User: The target is a NIPSNAP family protein from Oricola, and its sequence is MLYEMRVYEHVEGCADKVRQRFIEEVVPRLPGHGIELLGVFTDADSGMLTYLTRYEDEEARDKAWASFGGDEGWKAAKAASEANGPLIAKQHKTVLKPLVPGLPNS
The binder is a nanobody, and its starting sequence is QVQLVESGGGLVQAGGSLRLSCTASGRPFIILVTAWFRQAPGKERDRVSAIYSQDGYTWYHDSVKGRFTISRDNAKNTVYLQMNSLKPEDTAVYYCAALLMISGGRRRYGYYWGQGTQVTVSS

Folding the sequences together gives this model.
Amino acid sequence: MLYEMRVYEHVEGCADKVRQRFIEEVVPRLPGHGIELLGVFTDADSGMLTYLTRYEDEEARDKAWASFGGDEGWKAAKAASEANGPLIAKQHKTVLKPLVPGLPNS
Amino acid sequence: QVQLVESGGGLVQAGGSLRLSCTASGRPFIILVTAWFRQAPGKERDRVSAIYSQDGYTWYHDSVKGRFTISRDNAKNTVYLQMNSLKPEDTAVYYCAALLMISGGRRRYGYYWGQGTQVTVSS
């Protein structure tokens, strides 16, 4: 199992839009592309969106995100929300190893 | 099955108030966001307001900001839309919609809609 944390640095003034788009347009589409969410959070200070995913392996992760990137509904939602520029300035991706058995990560 | 039922619509004079209710019932679910939409005759359905269940964030269309207030009673699985200072242009069928997560081995998501409630604002 591959675990990954992603953090979105939002463009100034776009934190709410990033969060709303993720909940409404991303979350419901992820299962159909083989992306399993373990948790979705905002940083309590910065408001940066942070979420945890799980995949069978690195190949499965790469295929899943390629599939998601080709989703026409998502592409339309992204284009509409970003008509005045991108909402996300930078993504941080970190591969994680589980340390405690018997939790949701098992 | 999951069912959303709106209530509280009716006829009111301009400047008046109405409170809409949207109650969710049925099989176990988790609500992620509840929104109110409205559709006037010959128009497309427009998003009016929304409330996000986990953090309580509220969103309003600019045309209703300061006049409409969305709120939630978690104990009753009910979302309210308090509509004040109503104008003739607020006349529409108001629909409640919710994005739900249905639990299972693989999480599934879906939007559910109520049947709508008529709001008519006379001049």
Everything said here about structure or effect is computed: the complexes are predicted, and each change is judged on its modelled interface, not on an experiment. Start with the mutation Tyr52 to Arg. What does that residue do, and what follows?

Model: Counting straight along the nanobody chain, Tyr52 sits in CDR2. In the template it packs against the target's Gln20, Ile23 and Glu24, and also hydrogen-bonds to Glu24. With Arg there, the modelled interaction gets much weaker, so Tyr52 stays. The prediction no longer settles on a trustworthy arrangement, which leaves no new contacts to describe. Arg could in principle attract Glu24, but it lacks the aromatic ring, and that loss probably costs more than the charge offers.

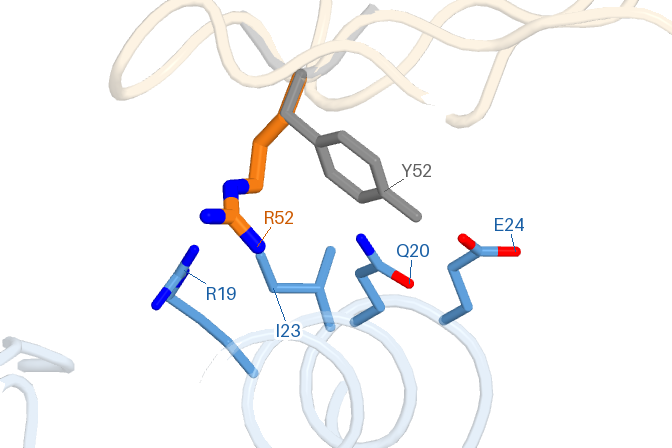
Tyr52 to Arg, with the old side chain in gray, the new one in orange and target residues Arg19, Gln20, Ile23 and Glu24 in blue, the variant laid onto the earlier design's pose. Dashes in these pictures mark polar contacts in a single prediction; the text counts only contacts that most of the models share.

User: Next, Asp55 to Glu. Both side chains are acidic, so does the swap matter?

Model: Asp55, also in CDR2, forms a salt bridge with the target's Arg19. Glu keeps the negative charge and adds length. This mutation is expected to hurt badly, and the template is unchanged. The model gives no dependable placement for Glu55, so its contacts can't be read. Since the charge is the same, the extra length is the likely problem.

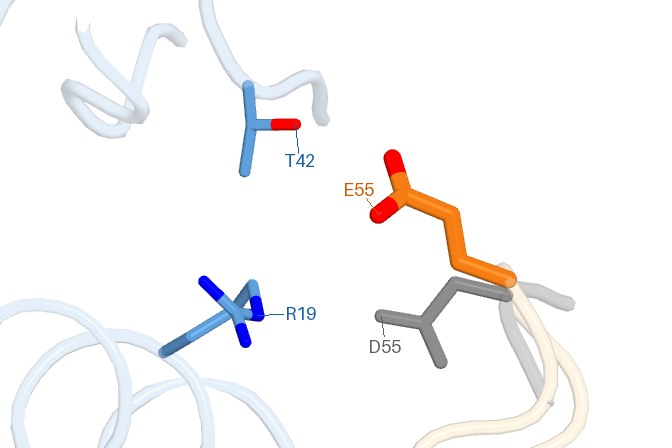
Asp55 to Glu near target residues Arg19 and Thr42, the variant laid onto the earlier design's pose.

User: Now two mutations together: Tyr52 to Ile and Arg106 to Lys. What is at stake at each position?

Model: Tyr52 has the contacts already described, with Gln20, Ile23 and Glu24 of the target. Arg106, in CDR3, has no steady contact with the target. The pair makes the modelled interaction much weaker, and neither change is kept. No reliable pose emerges for either new residue. Ile is greasy but has neither a ring nor a hydroxyl, so it can't replace all that Tyr52 does. That is a plausible cause, though this step alone can't separate it from the Lys.

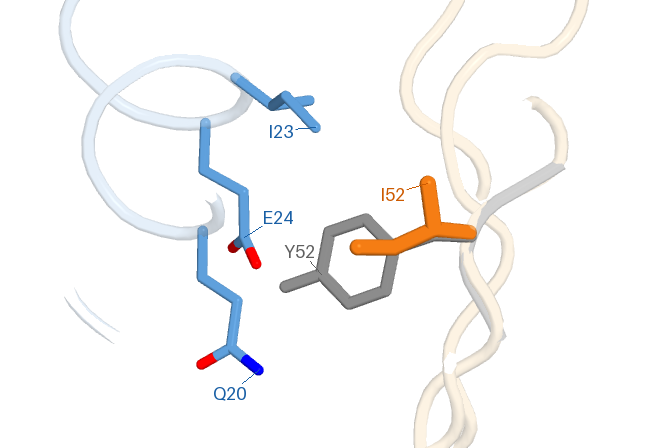
Tyr52 to Ile beside target residues Gln20, Ile23 and Glu24, the variant laid onto the earlier design's pose.

User: Another pair: Tyr57 to Gln and Tyr109 to Phe. One loses its ring and the other only its hydroxyl. What happens?

Model: Tyr57, in CDR2, packs on the target's Asp16 and Gln20 and hydrogen-bonds to both. Tyr109, in CDR3, packs on Val27, Pro28 and Pro31. Together the mutations are expected to hurt a great deal, and the template keeps both tyrosines. Neither replacement can be placed with confidence. Gln is polar but has no aromatic surface, which may matter at position 57. How much the Phe contributes remains unknown.

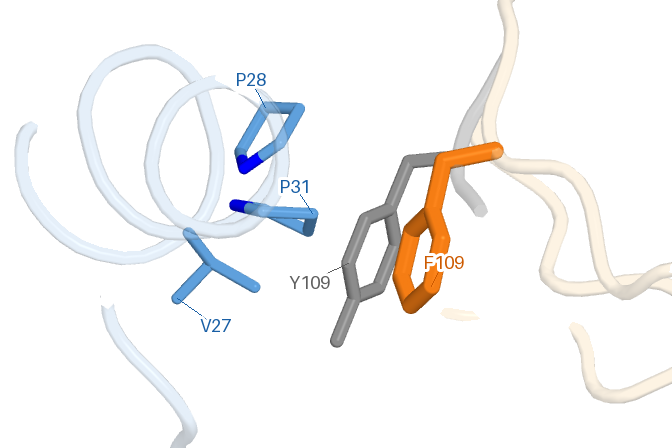
Tyr109 to Phe near target residues Val27, Pro28 and Pro31, the variant laid onto the earlier design's pose.

User: What about Tyr57 to Asn, paired with Arg106 to Tyr?

Model: Tyr57 still has its packing and hydrogen bonds with Asp16 and Gln20, while Arg106 still has no lasting contact with the target. Again the modelled interaction becomes far weaker, and the pair is dropped. The predicted arrangement is too uncertain to show what Asn57 or Tyr106 might touch. Asn is small and polar, so losing the aromatic surface at 57 is a reasonable suspect, but the new Tyr106 could share the blame.

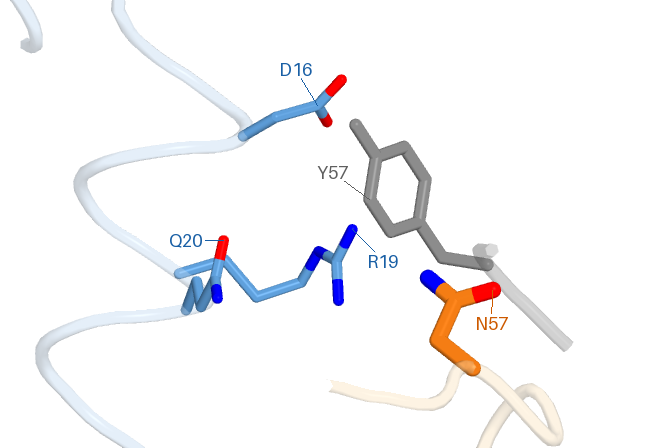
Tyr57 to Asn with target residues Asp16, Arg19 and Gln20.

User: Take Arg106 by itself, then, and mutate it to Ile. Can a residue without a steady contact matter?

Model: It seems so. Arg106 touches nothing consistently on the target, yet Ile in its place makes the modelled interaction weaker. The drop is plain, though less severe than in the steps before it, and the template retains Arg. Confidence in the pose is lost here too. The old contacts don't explain this result; swapping a charged side chain for a greasy one may disturb the loop itself.

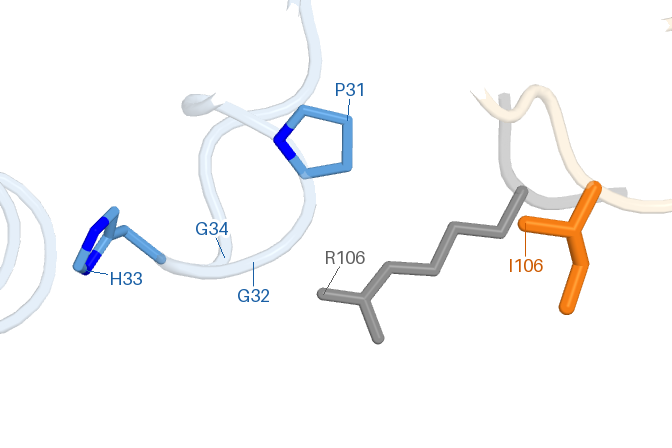
Arg106 to Ile near target residues Pro31, Gly32, His33 and Gly34.

User: Now Arg106 to Ala together with Tyr111 to Ser. Both shrink the side chain. How does the pair fare?

Model: Arg106 has no steady partner, and Tyr111, another CDR3 residue, only grazes the target's Glu24. Even so, the pair is expected to hurt severely, and the template stays as it was. The model offers no firm position for either small residue. Removing two large side chains may leave the loop poorly supported, but the few contacts at stake don't account for so large a loss, and the two changes can't be told apart.

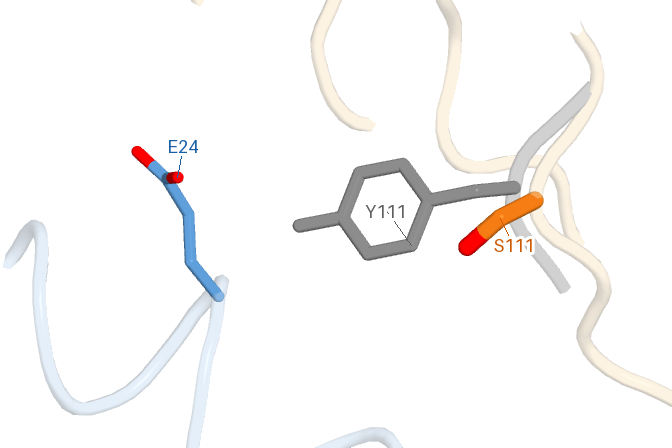
Tyr111 to Ser beside target residue Glu24, the variant laid onto the earlier design's pose.

User: And Arg106 to Pro, as a single mutation? Proline is the rigid choice.

Model: The starting point is the same: an Arg106 without a steady target contact. This time the modelled interaction is essentially unchanged, and with no gain to carry forward, the template keeps Arg106. Pro106 has no steady contact with the target either, which fits the flat result. Evidently the position doesn't strictly require a positive charge.

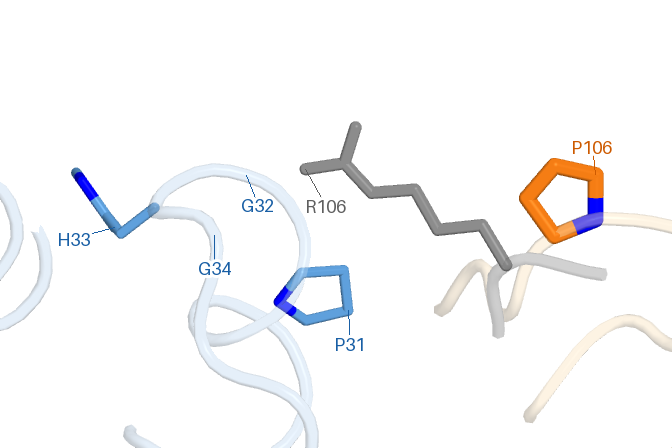
Arg106 to Pro near target residues Pro31, Gly32, His33 and Gly34.

User: Proline again, but in CDR1: Val33 to Pro. What does Val33 touch?

Model: Only the edge of the target's Glu24, and lightly. Still, the mutation is expected to hurt strongly, so Val33 remains. No credible pose is left from which to read Pro33's contacts. Such a light touch can't explain the size of the effect. Proline restricts the backbone, so a disturbed CDR1 is the likelier reason.

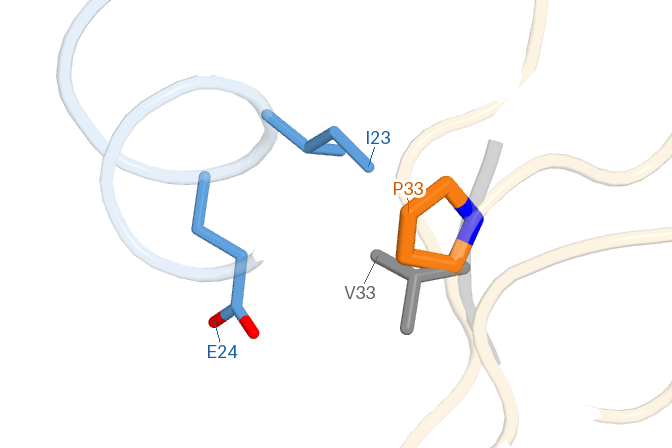
Val33 to Pro near target residues Ile23 and Glu24, the variant laid onto the earlier design's pose.

User: Back to position 57, with Tyr57 to Trp. It keeps an aromatic ring but gives up the tyrosine hydroxyl. Which counts for more?

Model: Tyr57 packs on and hydrogen-bonds to the target's Asp16 and Gln20. With Trp, the modelled interaction gets stronger, and Trp57 joins the template. It now packs on Asp16 and Arg19, without the former hydrogen bonds. Nearby, the binder's Trp59 gains packing on Gln20 while Tyr52 loses its own. The larger aromatic surface, lying against Arg19, probably outweighs the lost polar contacts.

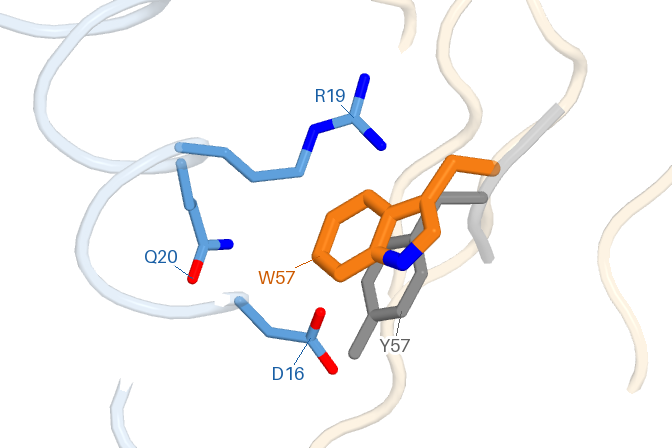
Tyr57 to Trp with target residues Asp16, Arg19 and Gln20.

User: From that template, try two CDR3 mutations: Met101 to Arg and Arg107 to Pro. What do the old residues do?

Model: Met101 has no steady target contact. Arg107 hydrogen-bonded to the backbone of the target's Leu37 in the starting design; in the current template its side chain instead bonds to the backbone of Ser106 and packs on that residue. The pair is expected to help, and both changes are carried forward. Arg101 makes no steady contact, and Pro107 merely brushes Pro31. Tyr52 regains its packing on Gln20, while Trp59 gives it up. These contacts don't clearly explain the gain. A stiffer loop from the proline is one possibility, and the two mutations can't be credited separately.

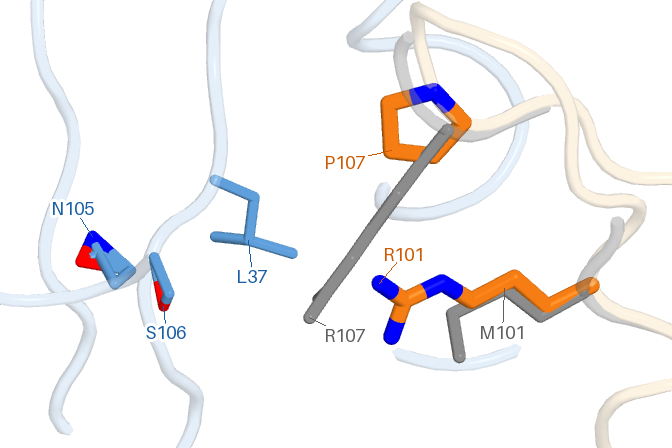
Arg107 to Pro and Met101 to Arg, with target residues Leu37, Asn105 and Ser106.

User: Next, Val33 to Trp with Asp55 to Gln. One adds bulk and the other removes a charge. What is the effect?

Model: In this template Val33 packs on the target's Glu24, and Asp55 holds its salt bridge with Arg19. The double change makes the modelled interaction much weaker, so neither is adopted. The new side chains have no pose worth trusting. Gln is uncharged and can't form the salt bridge with Arg19, which offers one likely reason; the bulk of Trp33 may be another.

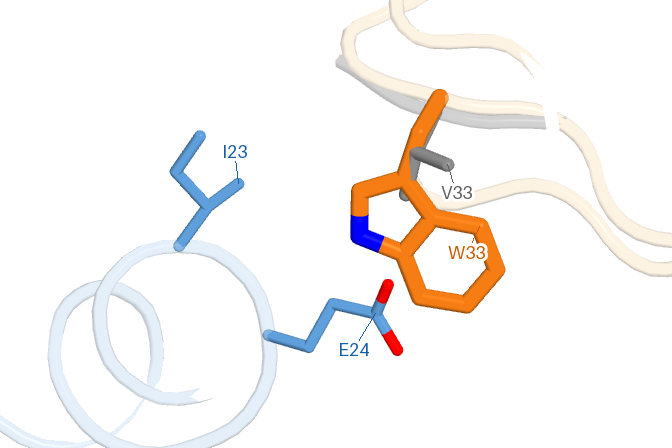
Val33 to Trp near target residues Ile23 and Glu24, the variant laid onto the earlier design's pose.

User: Then Val33 to His, along with Arg106 to Met?

Model: Val33 packs on Glu24, and Arg106 is still without a steady target contact. The pair is expected to hurt heavily, and the template doesn't move. Neither His33 nor Met106 can be located reliably. Replacing a small greasy residue with a larger polar one may unsettle CDR1, but the Met could contribute as well.

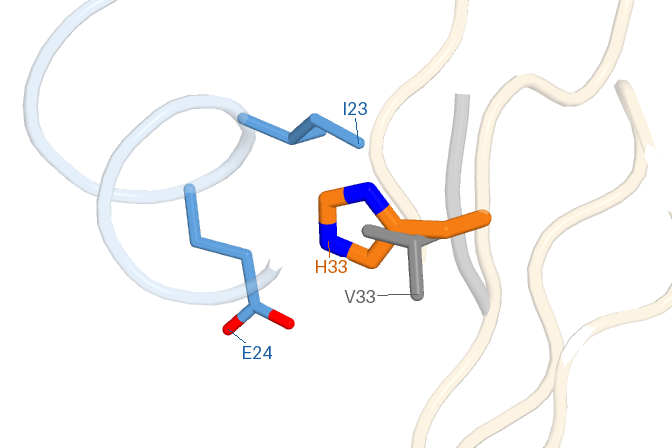
Val33 to His near target residues Ile23 and Glu24, the variant laid onto the earlier design's pose.

User: A gentler change at 33, perhaps: Val33 to Ile, with Tyr109 to Leu.

Model: Val33 has its packing on Glu24, and Tyr109 covers the target's Val27, Pro28 and Pro31. Here too the modelled interaction falls away sharply, and both original residues stay. The prediction gives no secure view of the new contacts. Ile is only slightly larger than Val, whereas Leu removes an aromatic ring from a greasy patch with two prolines. The Leu is therefore the stronger suspect, though not a proven one.

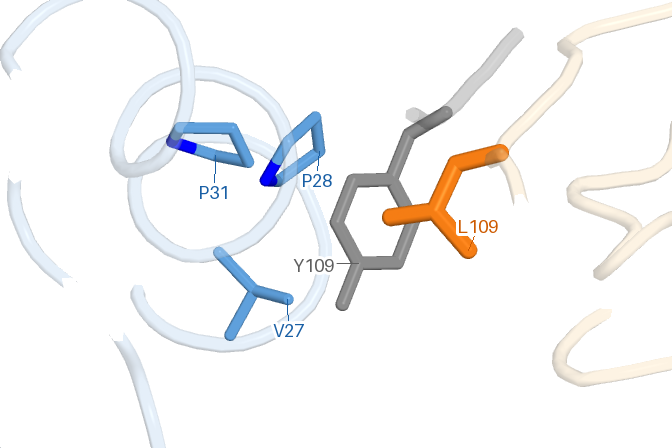
Tyr109 to Leu near target residues Val27, Pro28 and Pro31, the variant laid onto the earlier design's pose.

User: Tyr52 to Ile and Asp55 to Glu have each come up before. What if they are combined in this template?

Model: Tyr52 packs on Gln20, Ile23 and Glu24 and hydrogen-bonds to Glu24; Asp55 pairs with Arg19. The combination is expected to hurt greatly, and the template is kept. In this case the contacts can be read, and the binder sits differently on the target. Ile52 packs on Pro28 and Arg29, while Glu55 forms a salt bridge with Arg29 but lies close to the like-charged Glu25. That repulsion, plus the loss of the original contacts, may explain the drop.

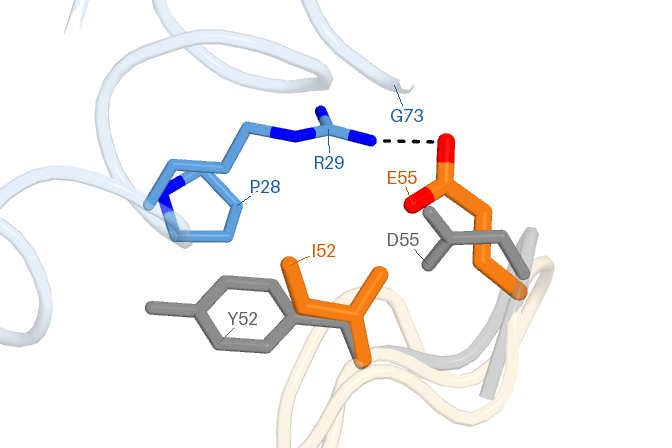
Tyr52 to Ile and Asp55 to Glu with target residues Pro28, Arg29 and Gly73, the old binder laid onto the new pose.

User: Now Ile102 to Phe and Tyr111 to Lys, both in CDR3. What changes?

Model: Ile102 has no steady target contact, and the side chain of Tyr111 hydrogen-bonds to the backbone of Glu24. With both mutations the modelled interaction gets stronger, and the pair enters the template. Lys111 forms a salt bridge with the target's Glu25, while Phe102 still has no steady contact. A positive charge facing an acidic residue is a sensible source of the gain, but Phe102 may also help indirectly.

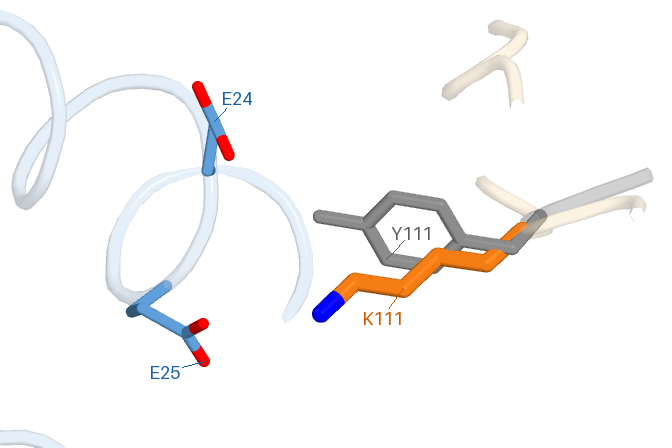
Tyr111 to Lys with target residues Glu24 and Glu25.

User: Which design is the overall best, and what does it teach about this target?

Model: The best is the template as it now stands, carrying Tyr57 to Trp, Met101 to Arg, Ile102 to Phe, Arg107 to Pro and Tyr111 to Lys. Its modelled interaction is much stronger than the starting design's, and its predicted interface is confident. Its sequence is QVQLVESGGGLVQAGGSLRLSCTASGRPFIILVTAWFRQAPGKERDRVSAIYSQDGWTWYHDSVKGRFTISRDNAKNTVYLQMNSLKPEDTAVYYCAALLRFSGGRPRYGKYWGQGTQVTVSS

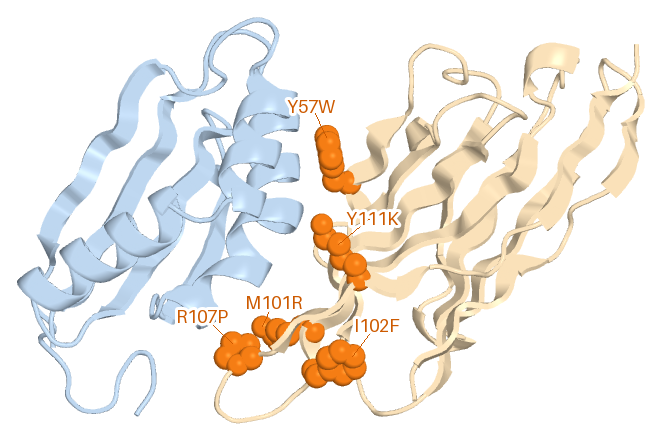
The whole final complex, with the target in pale blue, the binder in pale orange and the side chains that differ from the start as orange spheres.

User: So what does this target want from a binder?

Model: The predictions favor aromatic side chains in CDR2 against the target's helical surface. Tyr52 covers Gln20, Ile23 and Glu24, and neither Arg nor Ile replaces it well. Position 57 favors a large ring: Trp helps by itself and ends up packing on Asp16, Arg19 and Gln20, while Gln and Asn appear only in losing pairs. Trp59 adds packing on Gln20.

Charges need matching, and apparently the right length. Asp55 suits Arg19; Glu hurts even alone, and Gln fares badly alongside another change. The target's acidic Glu24 and Glu25 favor positive partners, namely Arg47, which is never varied, and probably Lys111. Arg at 52 shows that a positive charge isn't welcome everywhere nearby.

In CDR3, Tyr109 lies over Val27, Pro28 and Pro31, and an aromatic residue there looks sensible, although Phe and Leu are tested only in pairs. Leu99, also untested, adds greasy contact with Pro28. Position 33 is best left as Val: Pro hurts alone, and Trp, His and Ile all sit in losing pairs. Position 106 tolerates Pro but not Ile, despite touching nothing steadily, so a residue without contacts isn't automatically free to change.